The target was a nuclear transport factor 2 family protein from an unclassified Streptomyces, possibly a single domain of it.

Target sequence: MTPTSEPAREAEPLHIAKKYVSCYNDQNYDELTAILHPRSFRFSHHNRGVYAESAAEFVELLRRMGAEVFPDRRFTAIRSAHVFDDVVLLDTRWSGRPIVTVPGRFEAGTELVMYIKSLIVVDDGVISEIRDHN

Starting antibody Fv, numbered sequentially along each chain: VH: QVQLVQSGAEVKKPGASVKVSCKASGYLFLLLEMHWVRQAPGQGLEWMGRIRVLTGFTKYAPRLQDRVTMTRDTSTSTVYMELSSLRSEDTAVYYCASYIYNDFYWGQGTTVTVSS VL: DVVMTQSPLSLPVTLGQPASISCKSSQSLLDSDGKDYLNWFQQRPGQSPRRLIYQASKRDPGVPDRFSGSGSGTDFTLKISRVEAEDVGVYYCLQIEHSRLLFGQGTRLEIK

Computed backbone of the complex, before any changes:
């Protein structure tokens, strides 16, 4: 019995993607910032019209969304994960109970559930891009 | 559905500043990306910048970045655009415009006239 | 930066005849999801712009079917199959990027 000399390279991007999910769920913004590319990170959720052009903006988006809209939001499950080179494709269940009403989208106090597909690009051990779709 | 209602026309002297407001109806305000676009008489549309309401983060057109400031007040569902050091070439109709959930909304426009 | 170039800049048209407006982008607008995020707007005299077409070819609700959009990548076209008097105005192509709006110069459509 010998220890594995090195984790598989394909698993490293998946580890980073799972760390993103855990940082998101724990609202651990310091650790989240540490795994985002400091200069080139970008986020998009095209079908929802939500964007951030930097790690700083993305972290602030998450802070404000948690503080003002979904204080208990989290990814409740990773339903599948696929790794292709430096890209991770996650299919997740997300939920949050909003504290404000946005007519036509969600109502305060009523749980919102989304099934989100995330394309996560890992570059030198940090995330350079997240593309969400649902 | 979002409606955008802008403040009234302004007449300014060169060197002054103008601050135009854009009030959004409905609770979609927090999710808005509000853009400002101006149109000088007889000219095309010029993008000035945008603010993401939730975060307050801005991006401005390079030509204007030294003179333009965009802010928001979430308690009144209002976005502001301020343009300083006005010149005659800043005479234009100023529009707020937003894009959300594959919908695009425009304010009615605010005429700003800069004259000596 | 991406540059959007329209032609023609002035388009006199006989009532009832077709009209065609070209928009060319200096860089491809095709997104990784396979869609072209190009919009066409109409601005009637004295009015705010109104969107006609999104994602290169999809009509906004309430837009007459005589308006159609086509193209992909760098070359896009707005067509009006039969021009009506109410179509007078300026037409803009617009790329909606998540951080900027990039407009073409506009095409003024007039009835001759």
């Amino acid at each position: 019995m010998t220890p594995t000399s090195e984790p598989a390279r394909e698993a490293e991007p998946l580890h980073i993607a799972k760390k993103y999910v855990s940082c998101y769920n724990d609202q651990n913004y310091d650790e989240l910032t540490a795994i985002l590319h400091p200069r080139s990170f970008r986020f998009s959720h095209h079908n929802r019209g939500v964007y951030a052009e930097s790690a700083a903006e993305f972290v602030e988006l998450l802070r404000r969304m948690g503080a003002e809209v979904f204080p208990d939001r989290r990814f409740t499950a990773i339903r599948s994960a696929h790794v292709f080179d430096d890209v991770v494709l996650l299919d997740t269940r997300w939920s949050g109970r909003p504290i404000v009403t946005v007519p036509g989208r969600f109502e305060a106090g009523t749980e919102l559930v989304m099934y989100i597909k995330s394309l996560i690009v890992v570059d030198d051990g940090v995330i350079s891009e997240i593309r969400d779709h649902n | 559905q979002v409606q955008l209602v802008q403040s009234g026309a302004e007449v300014k002297k060169p060197g002054a500043s103008v601050k135009v407001s854009c009030k959004a109806s409905g609770y979609l305000f927090l999710l808005l990306e509000m853009h400002w676009v101006r149109q000088a008489p007889g000219q095309g549309l010029e993008w000035m910048g945008r603010i993401r309401v939730l975060t307050g983060f801005t991006k401005y057109a390079p030509r204007l970045q030294d003179r333009v400031t965009m802010t928001r007040d979430t308690s009144t569902s209002t976005v502001y655009m301020e343009l300083s050091s006005l010149r005659s070439e800043d005479t234009a109709v100023y529009y707020c415009a937003s894009y959300i959930y594959n919908d695009f909304y425009w304010g009615q426009g605010t005429t700003v006239t800069v004259s000596s | 930066d991406v540059v959007m170039t329209q032609s023609p800049l002035s388009l006199p048209v006989t009532l009832g005849q077709p009209a065609s407006i070209s928009c060319k982008s200096s860089q491809s607008l095709l997104d990784s999801d396979g869609k072209d995020y190009l919009n066409w707007f109409q601005q009637r005299p004295g009015q705010s712009p109104r969107r006609l077409i999104y994602q290169a070819s999809k009509r906004d609700p309430g837009v007459p079917d005589r308006f159609s959009g086509s193209g992909s990548g760098t070359d896009f076209t707005l067509k009006i199959s039969r021009v009506e008097a109410e179509d007078v105005g300026v037409y803009y192509c617009l790329q909606i990027e998540h951080s900027r709006l990039l407009f073409g110069q506009g095409t003024r459509l007039e009835i001759k």

All structures and binding changes here were computed rather than measured, and reflect how a structure prediction model judged each variant's interface.

## Round 1

Heavy-chain E33R, R52F, F57L and Y101W were introduced together, and the variant was expected to be a far weaker binder than the start. Originally, heavy-chain R52 formed a salt bridge with target E57 and lay against Y51. Heavy-chain F57 covered target A56, E57 and E60, heavy-chain Y101 met target R48 and R105, and heavy-chain E33 had no steady partner. The variant could not be placed reliably, and no single mutation could be blamed. The starting design remained the incumbent.

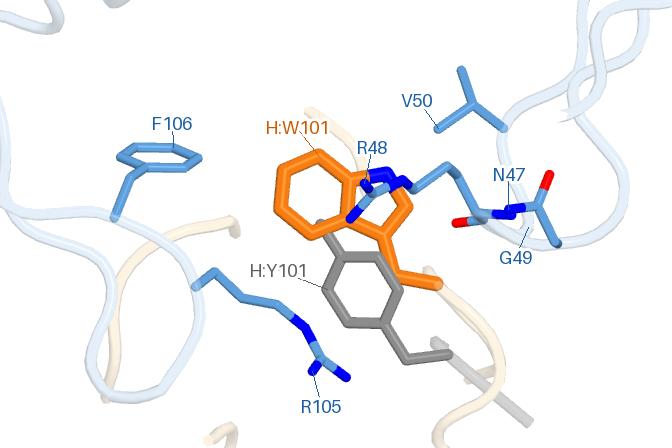
Heavy-chain Y101W is shown near target R48 and R105, with the old side chain gray, the new one orange and target residues blue. Dashes in these pictures mark polar contacts in a single prediction; some don't hold up in repeat predictions, and the text doesn't count them.

## Round 2

With heavy-chain N102G, in CDR-H3, the modelled interface improved, and this variant became the incumbent. Neither asparagine nor glycine made steady contact with the target, so direct contacts did not explain the gain. Elsewhere, heavy-chain L54 picked up packing against target L61. Glycine permits unusual backbone angles and may have let the loops settle differently.

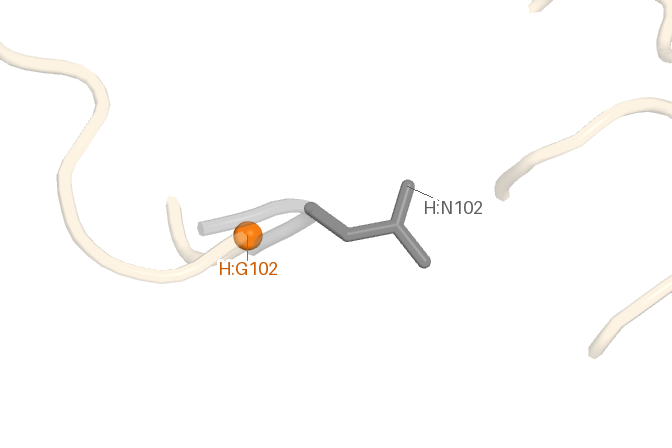
Heavy-chain N102G is shown with no target residue close enough to draw.

## Round 3

Heavy-chain T55S, in CDR-H2, was expected to reduce affinity sharply. Threonine had rested against E57, E60 and L61 on a target helix, whereas the serine variant had no dependable binding arrangement. Serine keeps the hydroxyl but lacks the methyl group, suggesting that this small nonpolar contact mattered.

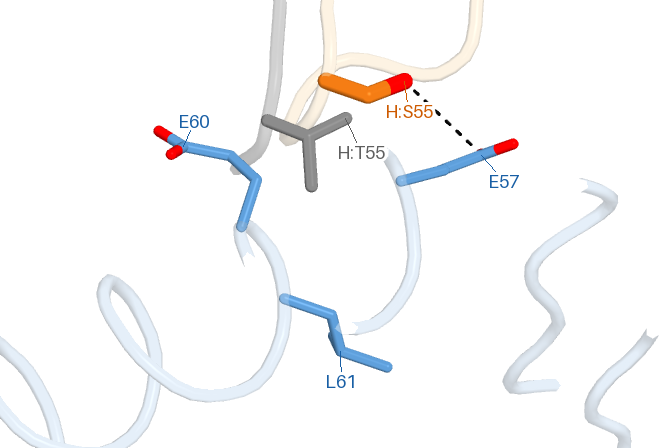
Heavy-chain T55S is shown beside target E57, E60 and L61.

## Round 4

Heavy-chain Y27L, F57M and Y101P with light-chain S99P made the antibody much less likely to bind, by the model. Heavy-chain Y27 had touched target V102, heavy-chain F57 the helix, and heavy-chain Y101 had hydrogen-bonded to target R105. Light-chain S99 only grazed target E53. Losing three aromatic rings or constraining two loops with proline could have hurt, but the new complex was too uncertain to say.

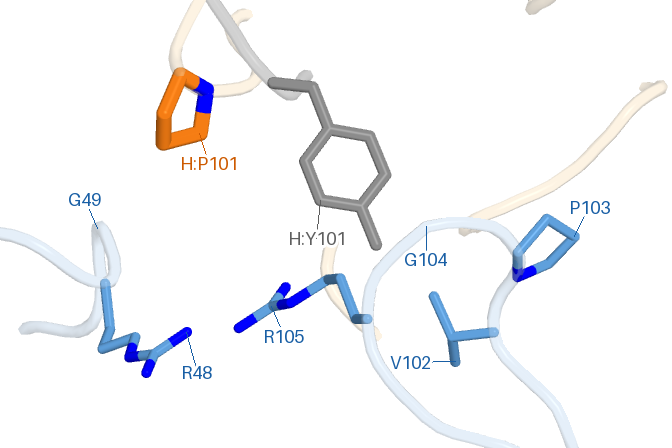
Heavy-chain Y101P is overlaid on the incumbent's pose near target R48, V102 and R105.

## Round 5

After heavy-chain R52L, the modelled interface deteriorated greatly. This CDR-H2 arginine had bridged to target E53 and E57 while leaning on Y51. No trustworthy contacts emerged for leucine, whose hydrocarbon side chain may have been a poor neighbor for two carboxylates.

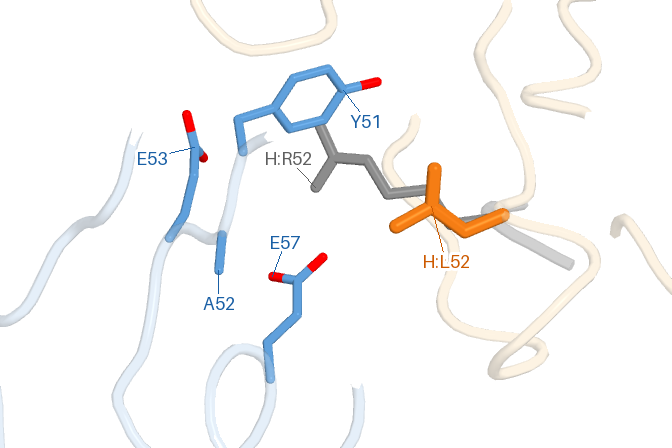
Heavy-chain R52L is shown with target Y51, E53 and E57.

## Round 6

Combining heavy-chain T55A, F57L and Y101N with light-chain S32T gave what was expected to be a much weaker binder, with no reliable placement. The heavy-chain mutations shrank two side chains facing the target helix and one contacting target R105, while light-chain S32 had lacked a steady partner. Lost packing was plausible, though the effects could not be separated.

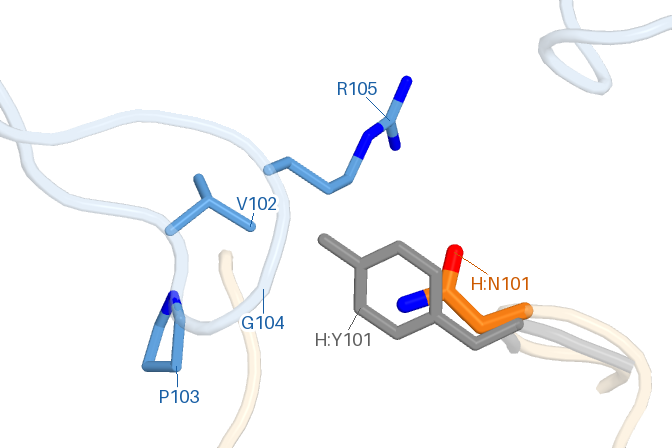
Heavy-chain Y101N is overlaid on the incumbent's pose near target V102 and R105.

## Round 7

Heavy-chain F57K left the design far less likely to bind, by the model. The CDR-H2 phenylalanine had lain across target A56, E57 and E60. Lysine might seem a natural partner for those glutamates, but no convincing complex formed. Glutamate also has a nonpolar stem, which the ring probably used as a packing surface.

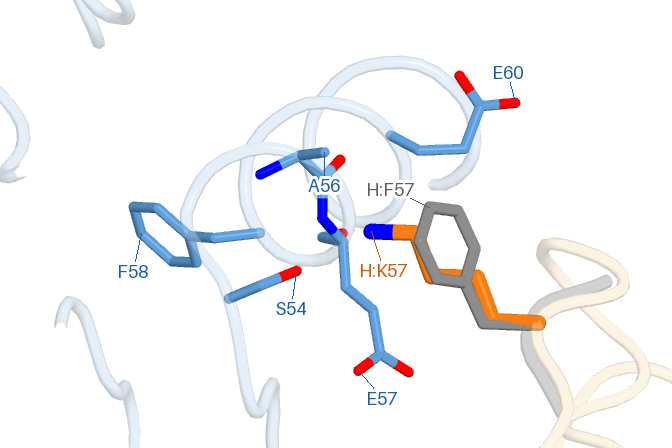
Heavy-chain F57K is overlaid on the incumbent's pose beside target A56, E57 and E60.

## Round 8

Heavy-chain F57V was expected to reduce affinity severely, and the antibody's position became uncertain. Valine is nonpolar but probably too short to span target A56, E57 and E60 as the ring had. Hydrophobicity alone seemed insufficient.

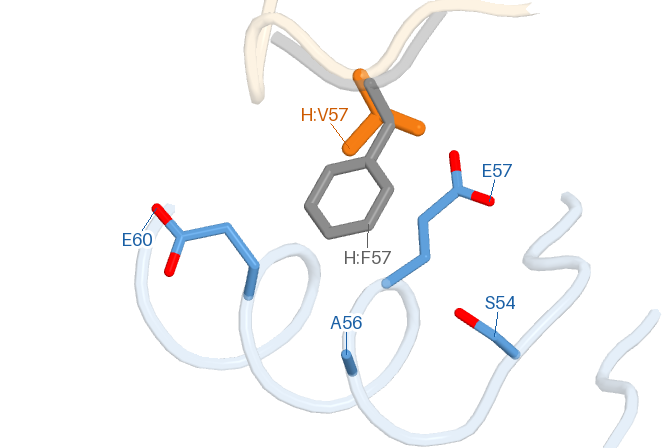
Heavy-chain F57V is overlaid on the incumbent's pose near target S54, A56, E57 and E60.

## Round 9

With heavy-chain R52Y, L54I and T55N plus light-chain S99K, the modelled interface deteriorated markedly. Heavy-chain L54 had nestled against target L61, R64 and M65, so three CDR-H2 residues touching the helix changed at once, along with a light-chain residue near target E53. Without a credible structure, the cause remained unresolved.

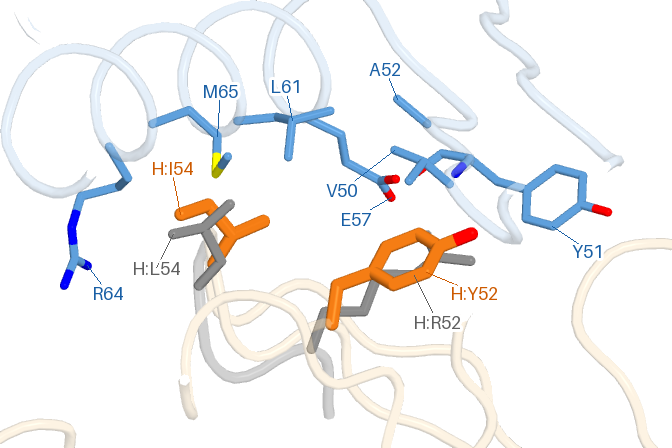
Heavy-chain R52Y and L54I are shown with target Y51, E57, L61, R64 and M65.

## Round 10

Heavy-chain R52N produced what was expected to be a far stronger binder, and it joined N102G in the incumbent. Asparagine gave up arginine's salt bridges to target E53 and E57 and merely brushed E57 and L61. The antibody shifted, however. Heavy-chain R50 switched its salt bridge from target E53 to E57, heavy-chain L31 reached target M65, and heavy-chain K59 settled against target E53. Heavy-chain L54 and T55 lost their respective contacts with target L61 and E57.

A small polar residue may have allowed a better overall fit while another arginine paired with target E57. Given the leucine result, removing the charge was apparently not enough.

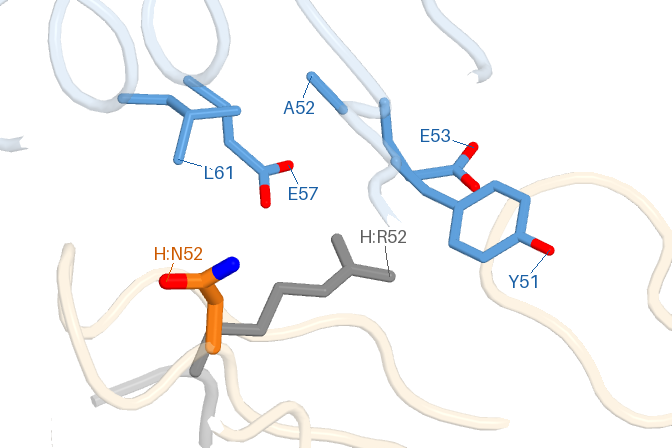
Heavy-chain R52N is shown with target Y51, E53, E57 and L61.

## Round 11

Heavy-chain L30K, E33Q and T55V with light-chain H98N were expected to enhance affinity, and all four entered the incumbent. In CDR-H1, heavy-chain K30 turned simple packing against target E68 into a salt bridge. Heavy-chain Q33 lay against target Y51 and hydrogen-bonded to its backbone, where glutamate had hardly made contact. Heavy-chain V55, with a methyl replacing threonine's hydroxyl, kept target E60 and L61 and added R64. Light-chain N98 still touched target R42 but lost histidine's hydrogen bond.

Elsewhere, heavy-chain N52 gained a hydrogen bond to target E57, and heavy-chain L54 regained target L61. Hydrogen bonds disappeared between heavy-chain Y99 and the target H46 backbone, and between light-chain D33 and target H133. Better charge matching and fuller packing may have outweighed those losses, but no one mutation could be credited.

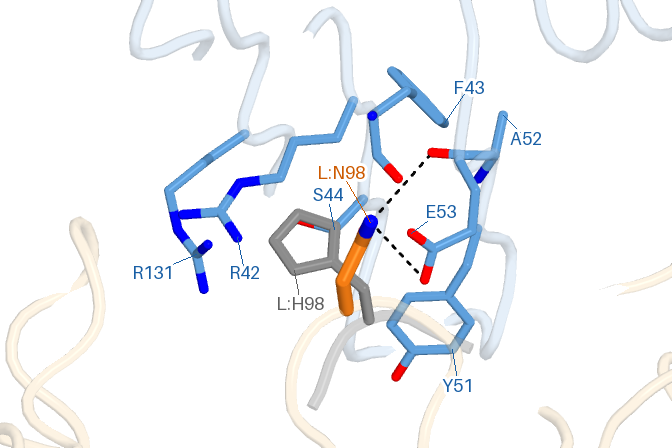
Light-chain H98N is shown near target R42, Y51 and E53.

## Round 12

Heavy-chain F57L made binding less likely, by the model. Leucine kept contact with target E57 but lost A56 and E60, and the return of heavy-chain Y99's hydrogen bond to target H46 did not compensate. As with lysine and valine, the ring's breadth appeared to be what was missing.

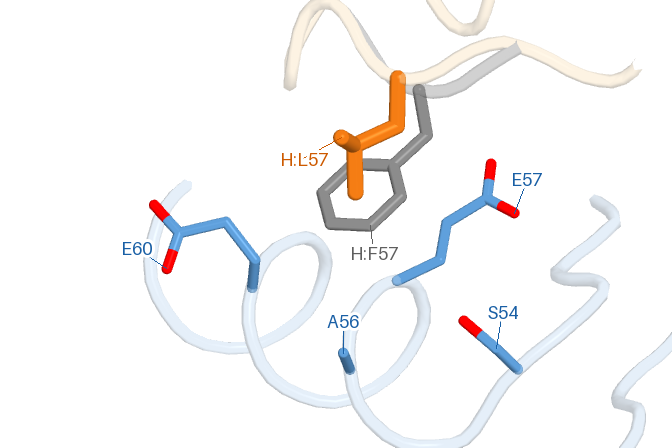
Heavy-chain F57L is shown beside target A56, E57 and E60.

## Round 13

Light-chain N98H, a reversion in CDR-L3, left the modelled interface about as good as before, so the incumbent stood. Histidine kept the packing against target R42 and added hydrogen bonds to R42 and E129, without evident benefit. This suggested that round 11's gain came from among its heavy-chain mutations.

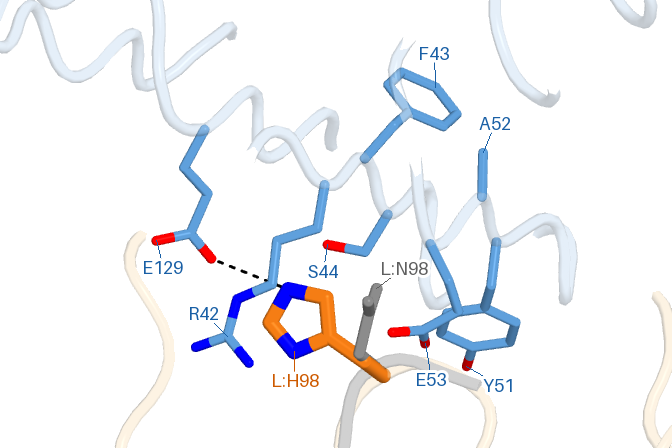
Light-chain N98H is shown with target R42, Y51 and E129.

## Round 14

Heavy-chain Q33L was expected to leave affinity essentially unchanged and was not kept. Leucine still rested on target Y51 but could not hydrogen-bond to its backbone. Heavy-chain N52 took over that bond, heavy-chain K59 gained a salt bridge with target E53, and light-chain Y37 met target H133. These adjustments may have offset the loss.

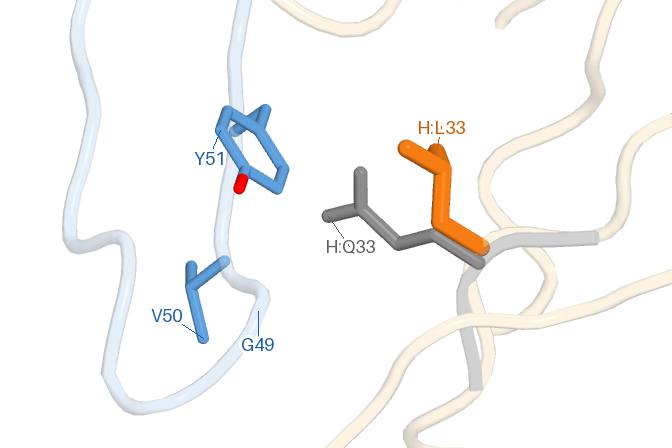
Heavy-chain Q33L is shown beside target G49, V50 and Y51.

## The resulting design

The best design came from round 11 and was expected to be a far stronger binder than the start, with a confidently modelled interface. It carried heavy-chain L30K, E33Q, R52N, T55V and N102G, and light-chain H98N.

Final sequence: VH: QVQLVQSGAEVKKPGASVKVSCKASGYLFKLLQMHWVRQAPGQGLEWMGRINVLVGFTKYAPRLQDRVTMTRDTSTSTVYMELSSLRSEDTAVYYCASYIYGDFYWGQGTTVTVSS VL: DVVMTQSPLSLPVTLGQPASISCKSSQSLLDSDGKDYLNWFQQRPGQSPRRLIYQASKRDPGVPDRFSGSGSGTDFTLKISRVEAEDVGVYYCLQIENSRLLFGQGTRLEIK

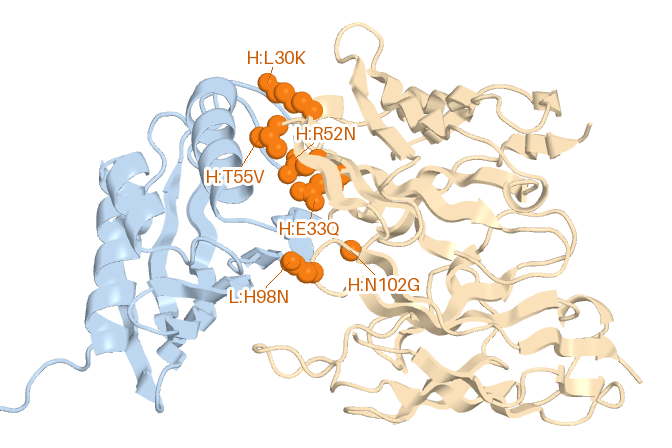
The whole final complex is shown with the target pale blue, the binder pale orange and side chains that differ from the start as orange spheres.

The predictions favored close nonpolar packing along the target's A56 to M65 helix, using phenylalanine at heavy-chain 57, leucine at 54 and a methyl-bearing, branched residue at 55. They preferred small, polar asparagine at heavy-chain 52, with positive heavy-chain R50 and K30 facing target E57 and E68. Heavy-chain 33 accepted glutamine or leucine against target Y51, and light-chain 98 accepted asparagine or histidine against target R42. Further contacts, never tested individually, joined heavy-chain Y99 and Y101 to target H46, R48 and R105, and light-chain D31 to target R131 and H133.

The clearest changes to avoid, by the model, were lysine, valine or leucine at heavy-chain 57, serine at heavy-chain 55 and leucine at heavy-chain 52.